# Design review: a nanobody against UPF0102 protein LY28_02473

The target was UPF0102 protein LY28_02473 from Eubacteriales.

Target sequence: MTDNNTRKVGHEGEKKAVEYLKENNYEILKTNFRAGRIGEIDIIAKEAQCICFIEVKTRKSLRFGMPREAVTVRKQEKIKLIASVYLSNTGNMNQSVRFDVIEINMKNNNSVNEIENISIIKNAF

Starting nanobody, numbered sequentially rather than by an antibody scheme: QLQLVESGGGLVQAGGSMRLSCAASGSIAGFIMGWHRQAPGKQRELVAAIFRDTTYYDDSVKGRFTISRDNTKNTVYLQMNSLKVEDTAVYYCAREDNYGGENTSYWGQGTQVTVSS

Computed backbone of the complex, before any changes:
Amino acid sequence: MTDNNTRKVGHEGEKKAVEYLKENNYEILKTNFRAGRIGEIDIIAKEAQCICFIEVKTRKSLRFGMPREAVTVRKQEKIKLIASVYLSNTGNMNQSVRFDVIEINMKNNNSVNEIENISIIKNAF
Amino acid sequence: QLQLVESGGGLVQAGGSMRLSCAASGSIAGFIMGWHRQAPGKQRELVAAIFRDTTYYDDSVKGRFTISRDNTKNTVYLQMNSLKVEDTAVYYCAREDNYGGENTSYWGQGTQVTVSS
């Protein structure tokens, strides 16, 4: 049984990431851009003249001192391939690009999932 | 209707090499081309992909397999070196048409690769 709560939490995280980006002067270009069966990029946005390919990571609990989980080299290579497709399809092959990670930390307080903080790691890879 | 025909599969000893070909009935330029494989009892998995000069490889094959393409022959290749028994699968060629969020995948019939110890 696929966990609908996991999918729903991920969708809420992506929605909150979009809101955060809009509040921080990003222009949202596309969400959930899928390149066939290769995979997808969570958010594509523009900050000034830079097209940013953004991976959203949602965490429900934090352990003190734990380092943030890095995007694997495999995932990075997938994202770069999918980004190249996006850039080609939209005529943006000569644009400045960046690969970012948004980390959303959720706190479950008495059955309510609340966002504890949102941070963006620019040029994460 | 685009057709993809894989060839080059067969039986090979572990440690050996094999080259798969995928001939397309139409243009492959400007599209993502990929190789997937399906082992008995398992789900089909992406092995390698190429778009223009950008390549992707699954961790299980990186360093051993090389994807390449010849746009003038509308053909995609998979060079497989240092083959392992775990590489035994039906290998499928795919073209991914990606048009502003709409995706259409075209698949070949597959070619069997069997690696014996």

All structures and binding outcomes here were computed, not measured.

## Trial 1

The swaps p.Tyr56Phe + p.Ser105Thr gave a better predicted binder and became the baseline. In the binder's CDR2, Phe56 kept the ring packing against target Arg74, Glu77 and Lys78 but gave up tyrosine's hydrogen bond to Arg74, suggesting that the hydroxyl was dispensable. In CDR3, Thr105 only grazed target Arg37, as serine had. Neither swap was tested alone.

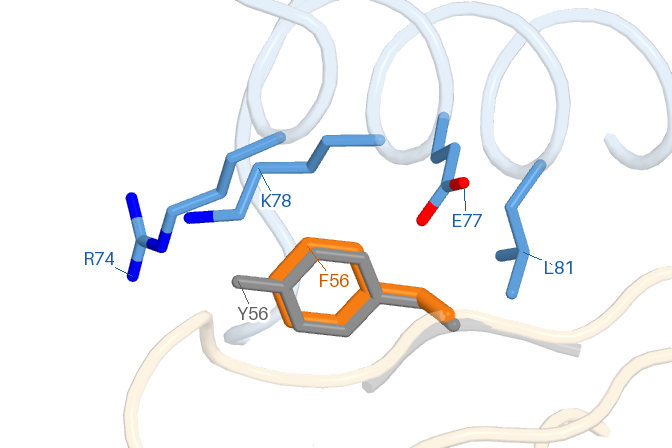
The p.Tyr56Phe swap, with the old side chain gray, the new one orange, and target Arg74, Glu77, Lys78 and Leu81 blue. The close-ups each come from a single predicted structure, whose polar contacts are dashed; the text goes by what most predictions agree on, which may be fewer bonds.

## Trial 2

With p.Arg52Leu + p.Thr54Val + p.Gly101Asp in place, the binder was predicted to outbind the baseline, and all three swaps were carried forward. In CDR2, Arg52 had brushed target Ser88 and Met93, while Leu52 brushed only Met93. Val54 lost threonine's hydrogen bond to target Ser84 but stayed against Leu81, a natural partner for a nonpolar side chain. In CDR3, Asp101 formed a salt bridge with target Lys30, where glycine had made no lasting contact. Any of these could have contributed.

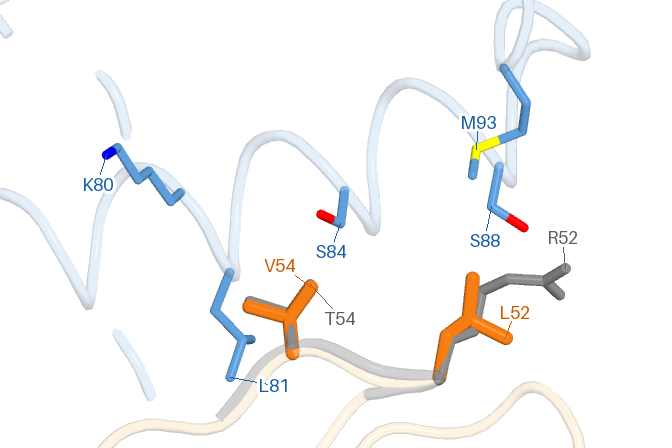
The p.Thr54Val + p.Arg52Leu swaps beside target Leu81, Ser84, Ser88 and Met93.

## Trial 3

The pair p.Ile32Ala + p.Asn98Glu was a large predicted regression and was dropped. Ile32 in CDR1 had nestled against target Ala35, Ile38 and Val85, while Asn98 in CDR3 had skimmed target Phe33 through Gly36, Val85 and Asn89. The variant could not be placed reliably. Lost hydrophobic bulk and a new charge beside nonpolar residues were both plausible causes.

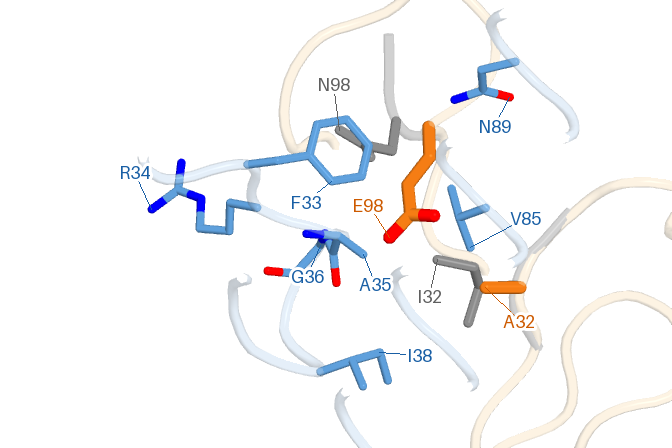
The p.Asn98Glu + p.Ile32Ala swaps laid onto the baseline pose, near target Phe33, Ala35, Ile38 and Val85.

## Trial 4

The model suggested that p.Tyr57Val + p.Asn98Asp left affinity lower than before, so the baseline stood. CDR2 position 57 grazed target Glu77 with either side chain. Of asparagine's light contacts, Asp98 kept only target Gly36, although binder Ala49 gained packing against target Ile38. An acid at 98 may have suited this patch poorly, but the loss of the Tyr57 ring could also have mattered.

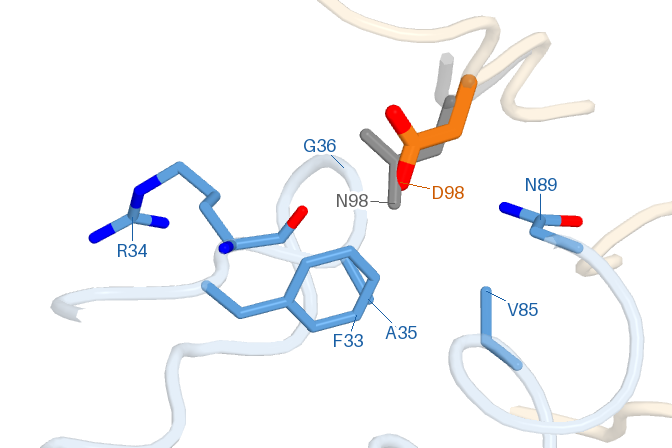
The p.Asn98Asp swap with target Phe33 through Gly36, Val85 and Asn89.

## Trial 5

Predicted engagement by the p.Phe51Ser + p.Asp101Ser variant stayed about the same, and the baseline was retained. Phe51 in CDR2 had covered target Leu81, Ser84, Val85 and Ser88; serine kept Leu81 and hydrogen-bonded to Ser84. Ser101 lost the salt bridge to target Lys30.

Binder Ile32, Leu52 and Val54 gained packing against target Leu81, Met93 and Ser84, respectively, while binder Ile32, Asp59 and Glu96 lost it against target Ala35, Arg74 and Arg37. The new contacts may have offset the losses.

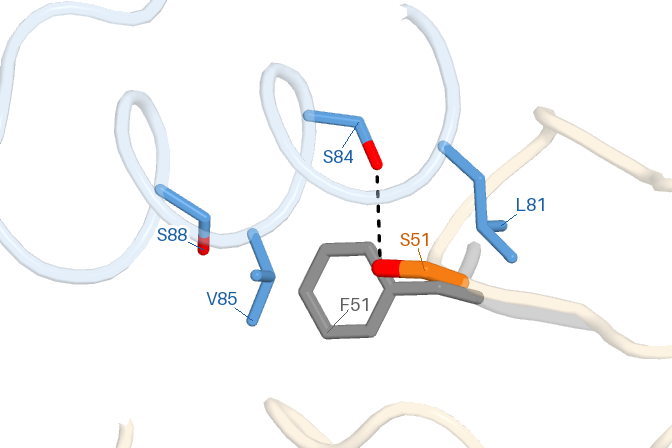
The p.Phe51Ser swap facing target Leu81, Ser84, Val85 and Ser88.

## Trial 6

The swaps p.Phe56Ala + p.Asn103Ser gave a far worse predicted binder and were discarded. Ala56 still met target Glu77 and Lys78 but no longer reached Arg74. In CDR3, Ser103 only brushed target Gly36, against which asparagine had packed. A new contact between binder Ile32 and target Leu81 did not compensate. Both shorter side chains covered less of the target, a likely source of the decline.

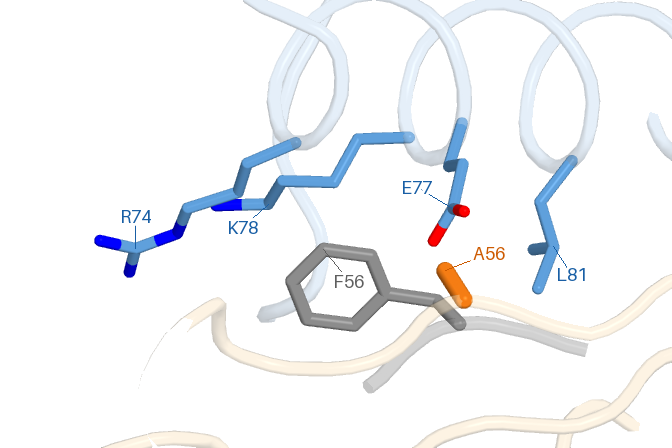
The p.Phe56Ala swap beside target Arg74, Glu77, Lys78 and Leu81.

## Trial 7

With p.Ala49Tyr + p.Phe56Asp + p.Asn103Lys in place, the binder was predicted to fall far short of the baseline, which stood. No dependable pose emerged, so any explanation was tentative. Tyrosine may have crowded the CDR2 site where Ala49 lightly touched target Ile38 and Leu81. Asp56 replaced a packing ring with an acid near target Glu77, and Lys103 put a positive charge at a position that had contacted target Gly36, next to Arg37.

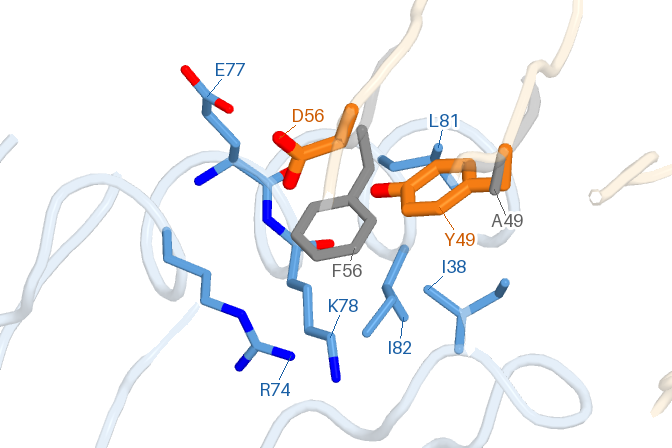
The p.Phe56Asp + p.Ala49Tyr swaps laid onto the baseline pose, with target Ile38, Arg74, Glu77, Lys78 and Leu81.

## Trial 8

The pair p.Asp58Gly + p.Thr105Ala marked a predicted regression and was not kept. Gly58 in CDR2 lost the salt bridge to target Arg74, and Ala105 lost the packing that threonine made against target Arg37 in this baseline. Binder Asn103 also slipped off target Gly36.

Framework Asp59 picked up a salt bridge to target Arg74, and binder Ala49 and Tyr99 gained contacts with target Ile38 and Asn89, respectively. These were apparently insufficient replacements.

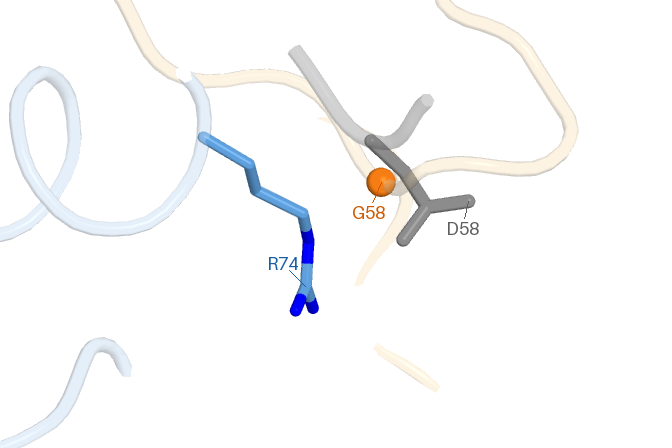
The p.Asp58Gly swap next to target Arg74.

## Trial 9

According to the model, p.Val54Leu + p.Thr55Leu + p.Phe56Tyr lowered affinity, leaving the baseline in place. All three swaps lay in CDR2. Leu54 still rested on target Leu81, Leu55 added a faint touch of target Glu77 to that of Leu81, and Tyr56 covered the same residues as phenylalanine. The restored hydroxyl did not recover its hydrogen bond to target Arg74. Such similar contacts did not explain the decline.

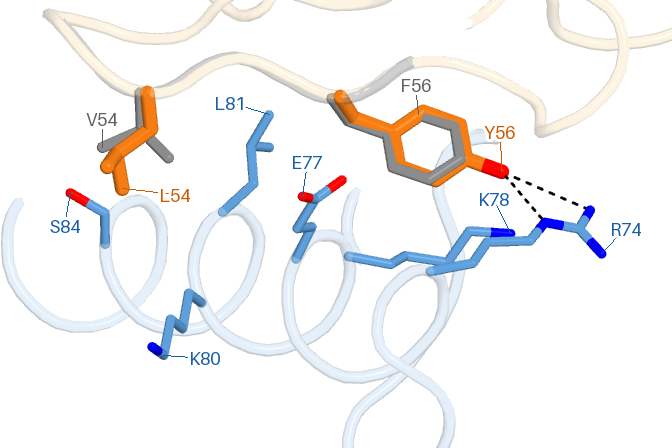
The p.Phe56Tyr + p.Val54Leu swaps along target Arg74, Glu77, Lys78 and Leu81.

## Trial 10

Modelled engagement by the p.Asn103Gln + p.Thr105Arg variant waned sharply, and both swaps were rejected. Gln103 lost the contact with target Gly36. Arg105 still lay against target Arg37 but brought like charges together. Binder Glu96 lost its packing against target Gly36 and Arg37, and framework Trp107 also lost that arginine. Repulsion may have unsettled this whole edge of the interface, though the longer side chain at 103 could have shared responsibility.

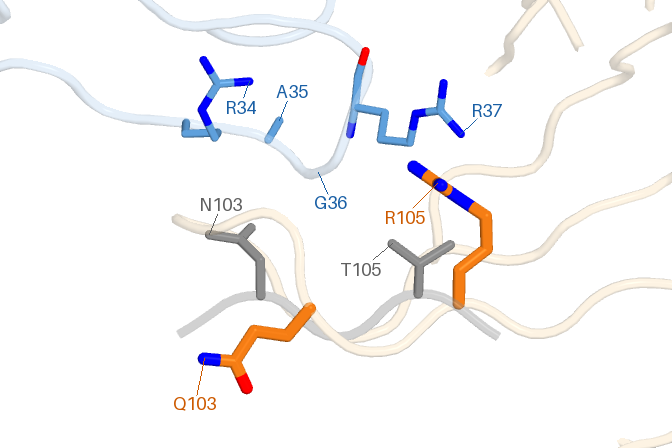
The p.Asn103Gln + p.Thr105Arg swaps beside target Arg34, Ala35, Gly36 and Arg37.

## Trial 11

The swaps p.Ile50Thr + p.Phe56Met + p.Asn103Gly made a worse predicted binder and were set aside. CDR2 position 50 remained in marginal contact with target Leu81. Met56 kept target Glu77 and Lys78 but traded Arg74 for Leu81, and Gly103 lost target Gly36. Binder Ile32 and Tyr99 gained target Leu81 and Val85, respectively, and binder Gly100 formed a backbone-to-backbone hydrogen bond with target Arg34. The losses seemed to outweigh these gains, perhaps partly because a flexible chain replaced a flat ring.

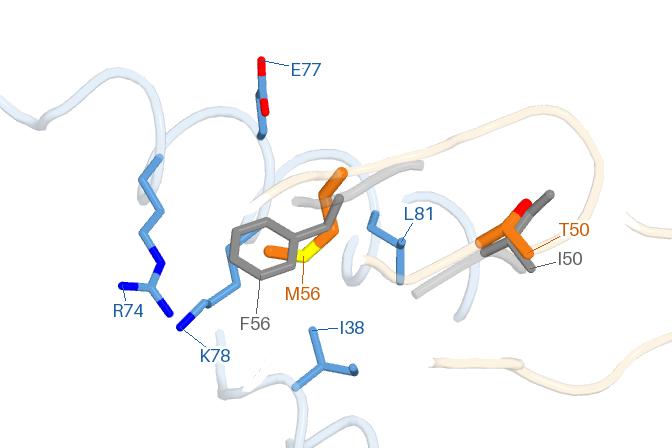
The p.Phe56Met + p.Ile50Thr swaps with target Ile38, Arg74, Glu77, Lys78 and Leu81.

## Trial 12

Carrying p.Phe56Ser + p.Tyr57Arg + p.Glu96Tyr, the binder was predicted to underperform by a wide margin, so the baseline held. Its position on the target was uncertain. The swaps removed the ring that had covered target Arg74, Glu77 and Lys78, added a charge at peripheral position 57, and replaced the CDR3 acid that had lain against target Gly36 and Arg37. Disturbing two separate patches at once may have been too much.

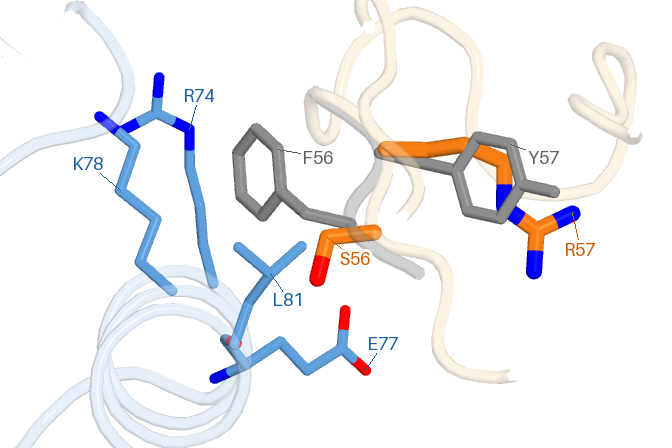
The p.Phe56Ser + p.Tyr57Arg swaps laid onto the baseline pose, near target Arg74, Glu77, Lys78 and Leu81.

## Trial 13

The combination p.Phe51Tyr + p.Leu52Tyr + p.Val54Ile was a predicted step back and was not adopted. The binder sat in a different pose. Tyr51 left the target helix for Arg37 and Ile38, hydrogen-bonding to the Arg37 backbone. Ile54 shifted from target Leu81 to Ser84 and Val85, and Tyr52 found no stable partner. The enlarged CDR2 side chains may not have fitted together in the earlier arrangement.

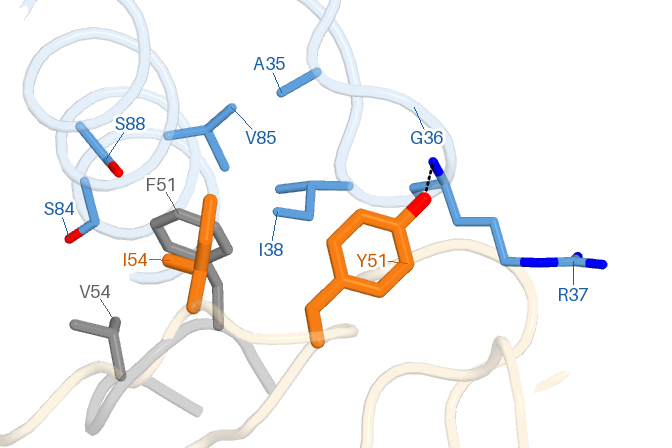
The p.Phe51Tyr + p.Val54Ile swaps with target Arg37, Ile38, Ser84 and Val85.

## Trial 14

The model indicated that p.Phe31Lys + p.Asn98Val raised affinity, and this variant became the baseline. CDR1 position 31 made no lasting contact before or after. Val98 replaced asparagine's diffuse touches with packing against target Phe33 and Ala35, and its backbone hydrogen-bonded to target Asn89. Binder Ile32 meanwhile lost target Ala35. A compact hydrophobic side chain on a nonpolar patch was a plausible explanation, although the two swaps were not separated.

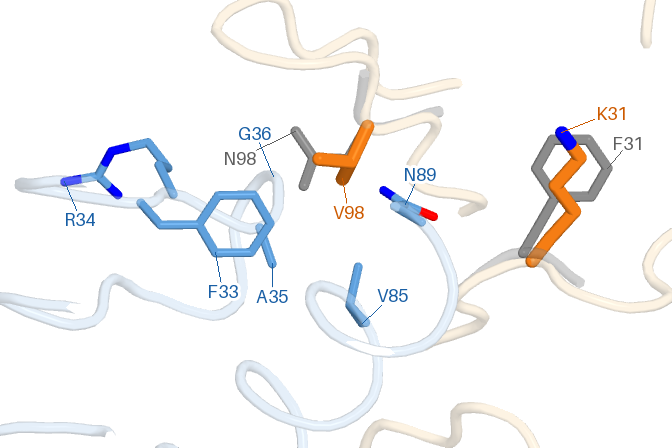
The p.Asn98Val + p.Phe31Lys swaps with target Phe33, Ala35, Val85 and Asn89.

## Trial 15

Computed engagement by the p.Phe51Met + p.Tyr57Arg variant weakened, and neither swap was kept. Met51 retained target Leu81, Ser84 and Val85 but missed Ser88. Arg57 merely skimmed target Arg74 and Glu77, forming no salt bridge. Binder Val54 gained target Lys80, while binder Phe56 lost target Glu77. Altered packing along the helix may have been responsible, though the Ser88 contact had been lost without a net penalty in trial 5.

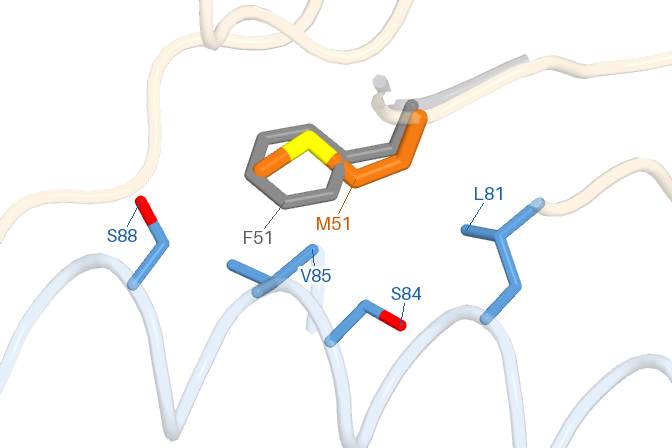
The p.Phe51Met swap facing target Leu81, Ser84, Val85 and Ser88.

## Trial 16

The swaps p.Ile32Leu + p.Phe56Met + p.Glu96Ala yielded a poorer predicted binder and were dropped. Leu32 kept target Ile38 but exchanged Val85 for Ala35 and Leu81. Met56 again traded target Arg74 for Leu81. Ala96 only grazed target Gly36, losing glutamate's packing against that loop and its hydrogen bond to the Arg37 backbone. A looser hold on both target arginines could have accounted for the result.

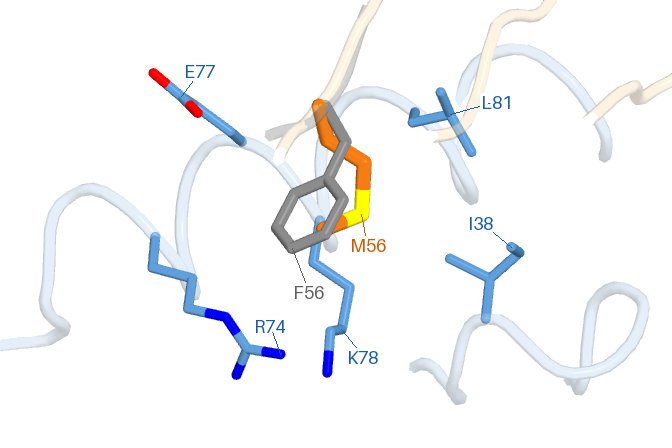
The p.Phe56Met swap among target Ile38, Arg74, Glu77, Lys78 and Leu81.

## Trial 17

With p.Phe51Leu + p.Val54Gln + p.Val98Glu in place, the binder was predicted to trail far behind the baseline, which remained. The model settled on no reliable complex. Leu51 removed a ring from the target helix, Gln54 put a polar group where valine had met target Leu81, and Glu98 put a charge where valine had met target Phe33 and Ala35. A poorer match to these nonpolar surfaces was a reasonable inference.

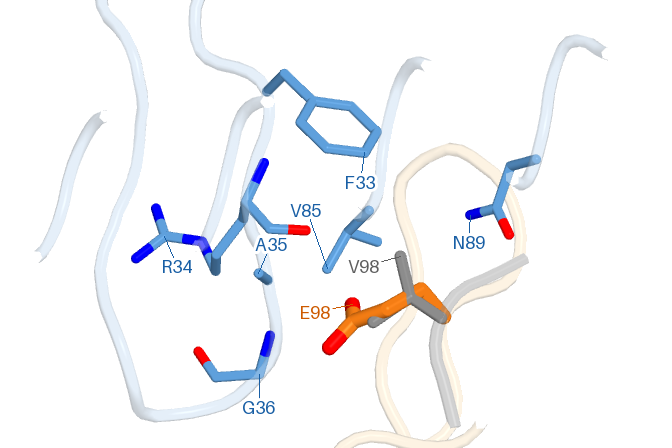
The p.Val98Glu swap laid onto the baseline pose, near target Phe33, Ala35, Val85 and Asn89.

## The best design and what the predictions favored

The best design came from trial 14 and was predicted to be far better than the start, with a confidently modelled interface. It carried p.Phe31Lys + p.Arg52Leu + p.Thr54Val + p.Tyr56Phe + p.Asn98Val + p.Gly101Asp + p.Ser105Thr.

Final sequence: QLQLVESGGGLVQAGGSMRLSCAASGSIAGKIMGWHRQAPGKQRELVAAIFLDVTFYDDSVKGRFTISRDNTKNTVYLQMNSLKVEDTAVYYCAREDVYGDENTTYWGQGTQVTVSS

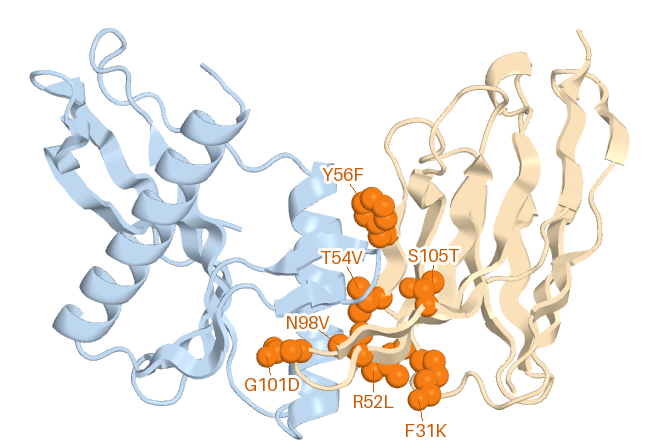
The whole final complex, with the target pale blue, the binder pale orange and side chains that differ from the start as orange spheres.

Every trial combined swaps, so preferences at single positions remained inferences. Along the target helix, the predictions favored binder Phe56 across target Arg74, Glu77 and Lys78, flanked by salt bridges from binder Asp58 to target Arg74 and binder Lys62 to target Glu77. Hydrophobic binder residues Ile32, Leu46, Phe51 and Val54 covered the patch formed by target Ile38, Leu81 and Val85.

At the target's strand and loop, they favored a compact nonpolar binder residue at 98 against target Phe33 and Ala35. Binder Glu96 and Asn103 supplied hydrogen bonds to the loop backbone, while binder His36, Thr105 and Trp107 packed around target Arg37. The binder's Asp101 salt bridge and Phe51 ring looked negotiable, since serines at both left the prediction about level.

The predictions disfavored variants that replaced binder Phe56, Ile32, Asp58, Glu96 or Asn103, or that enlarged positions 51, 52 and 54 together. They also argued against an acid at binder position 98 and a positive charge beside target Arg37.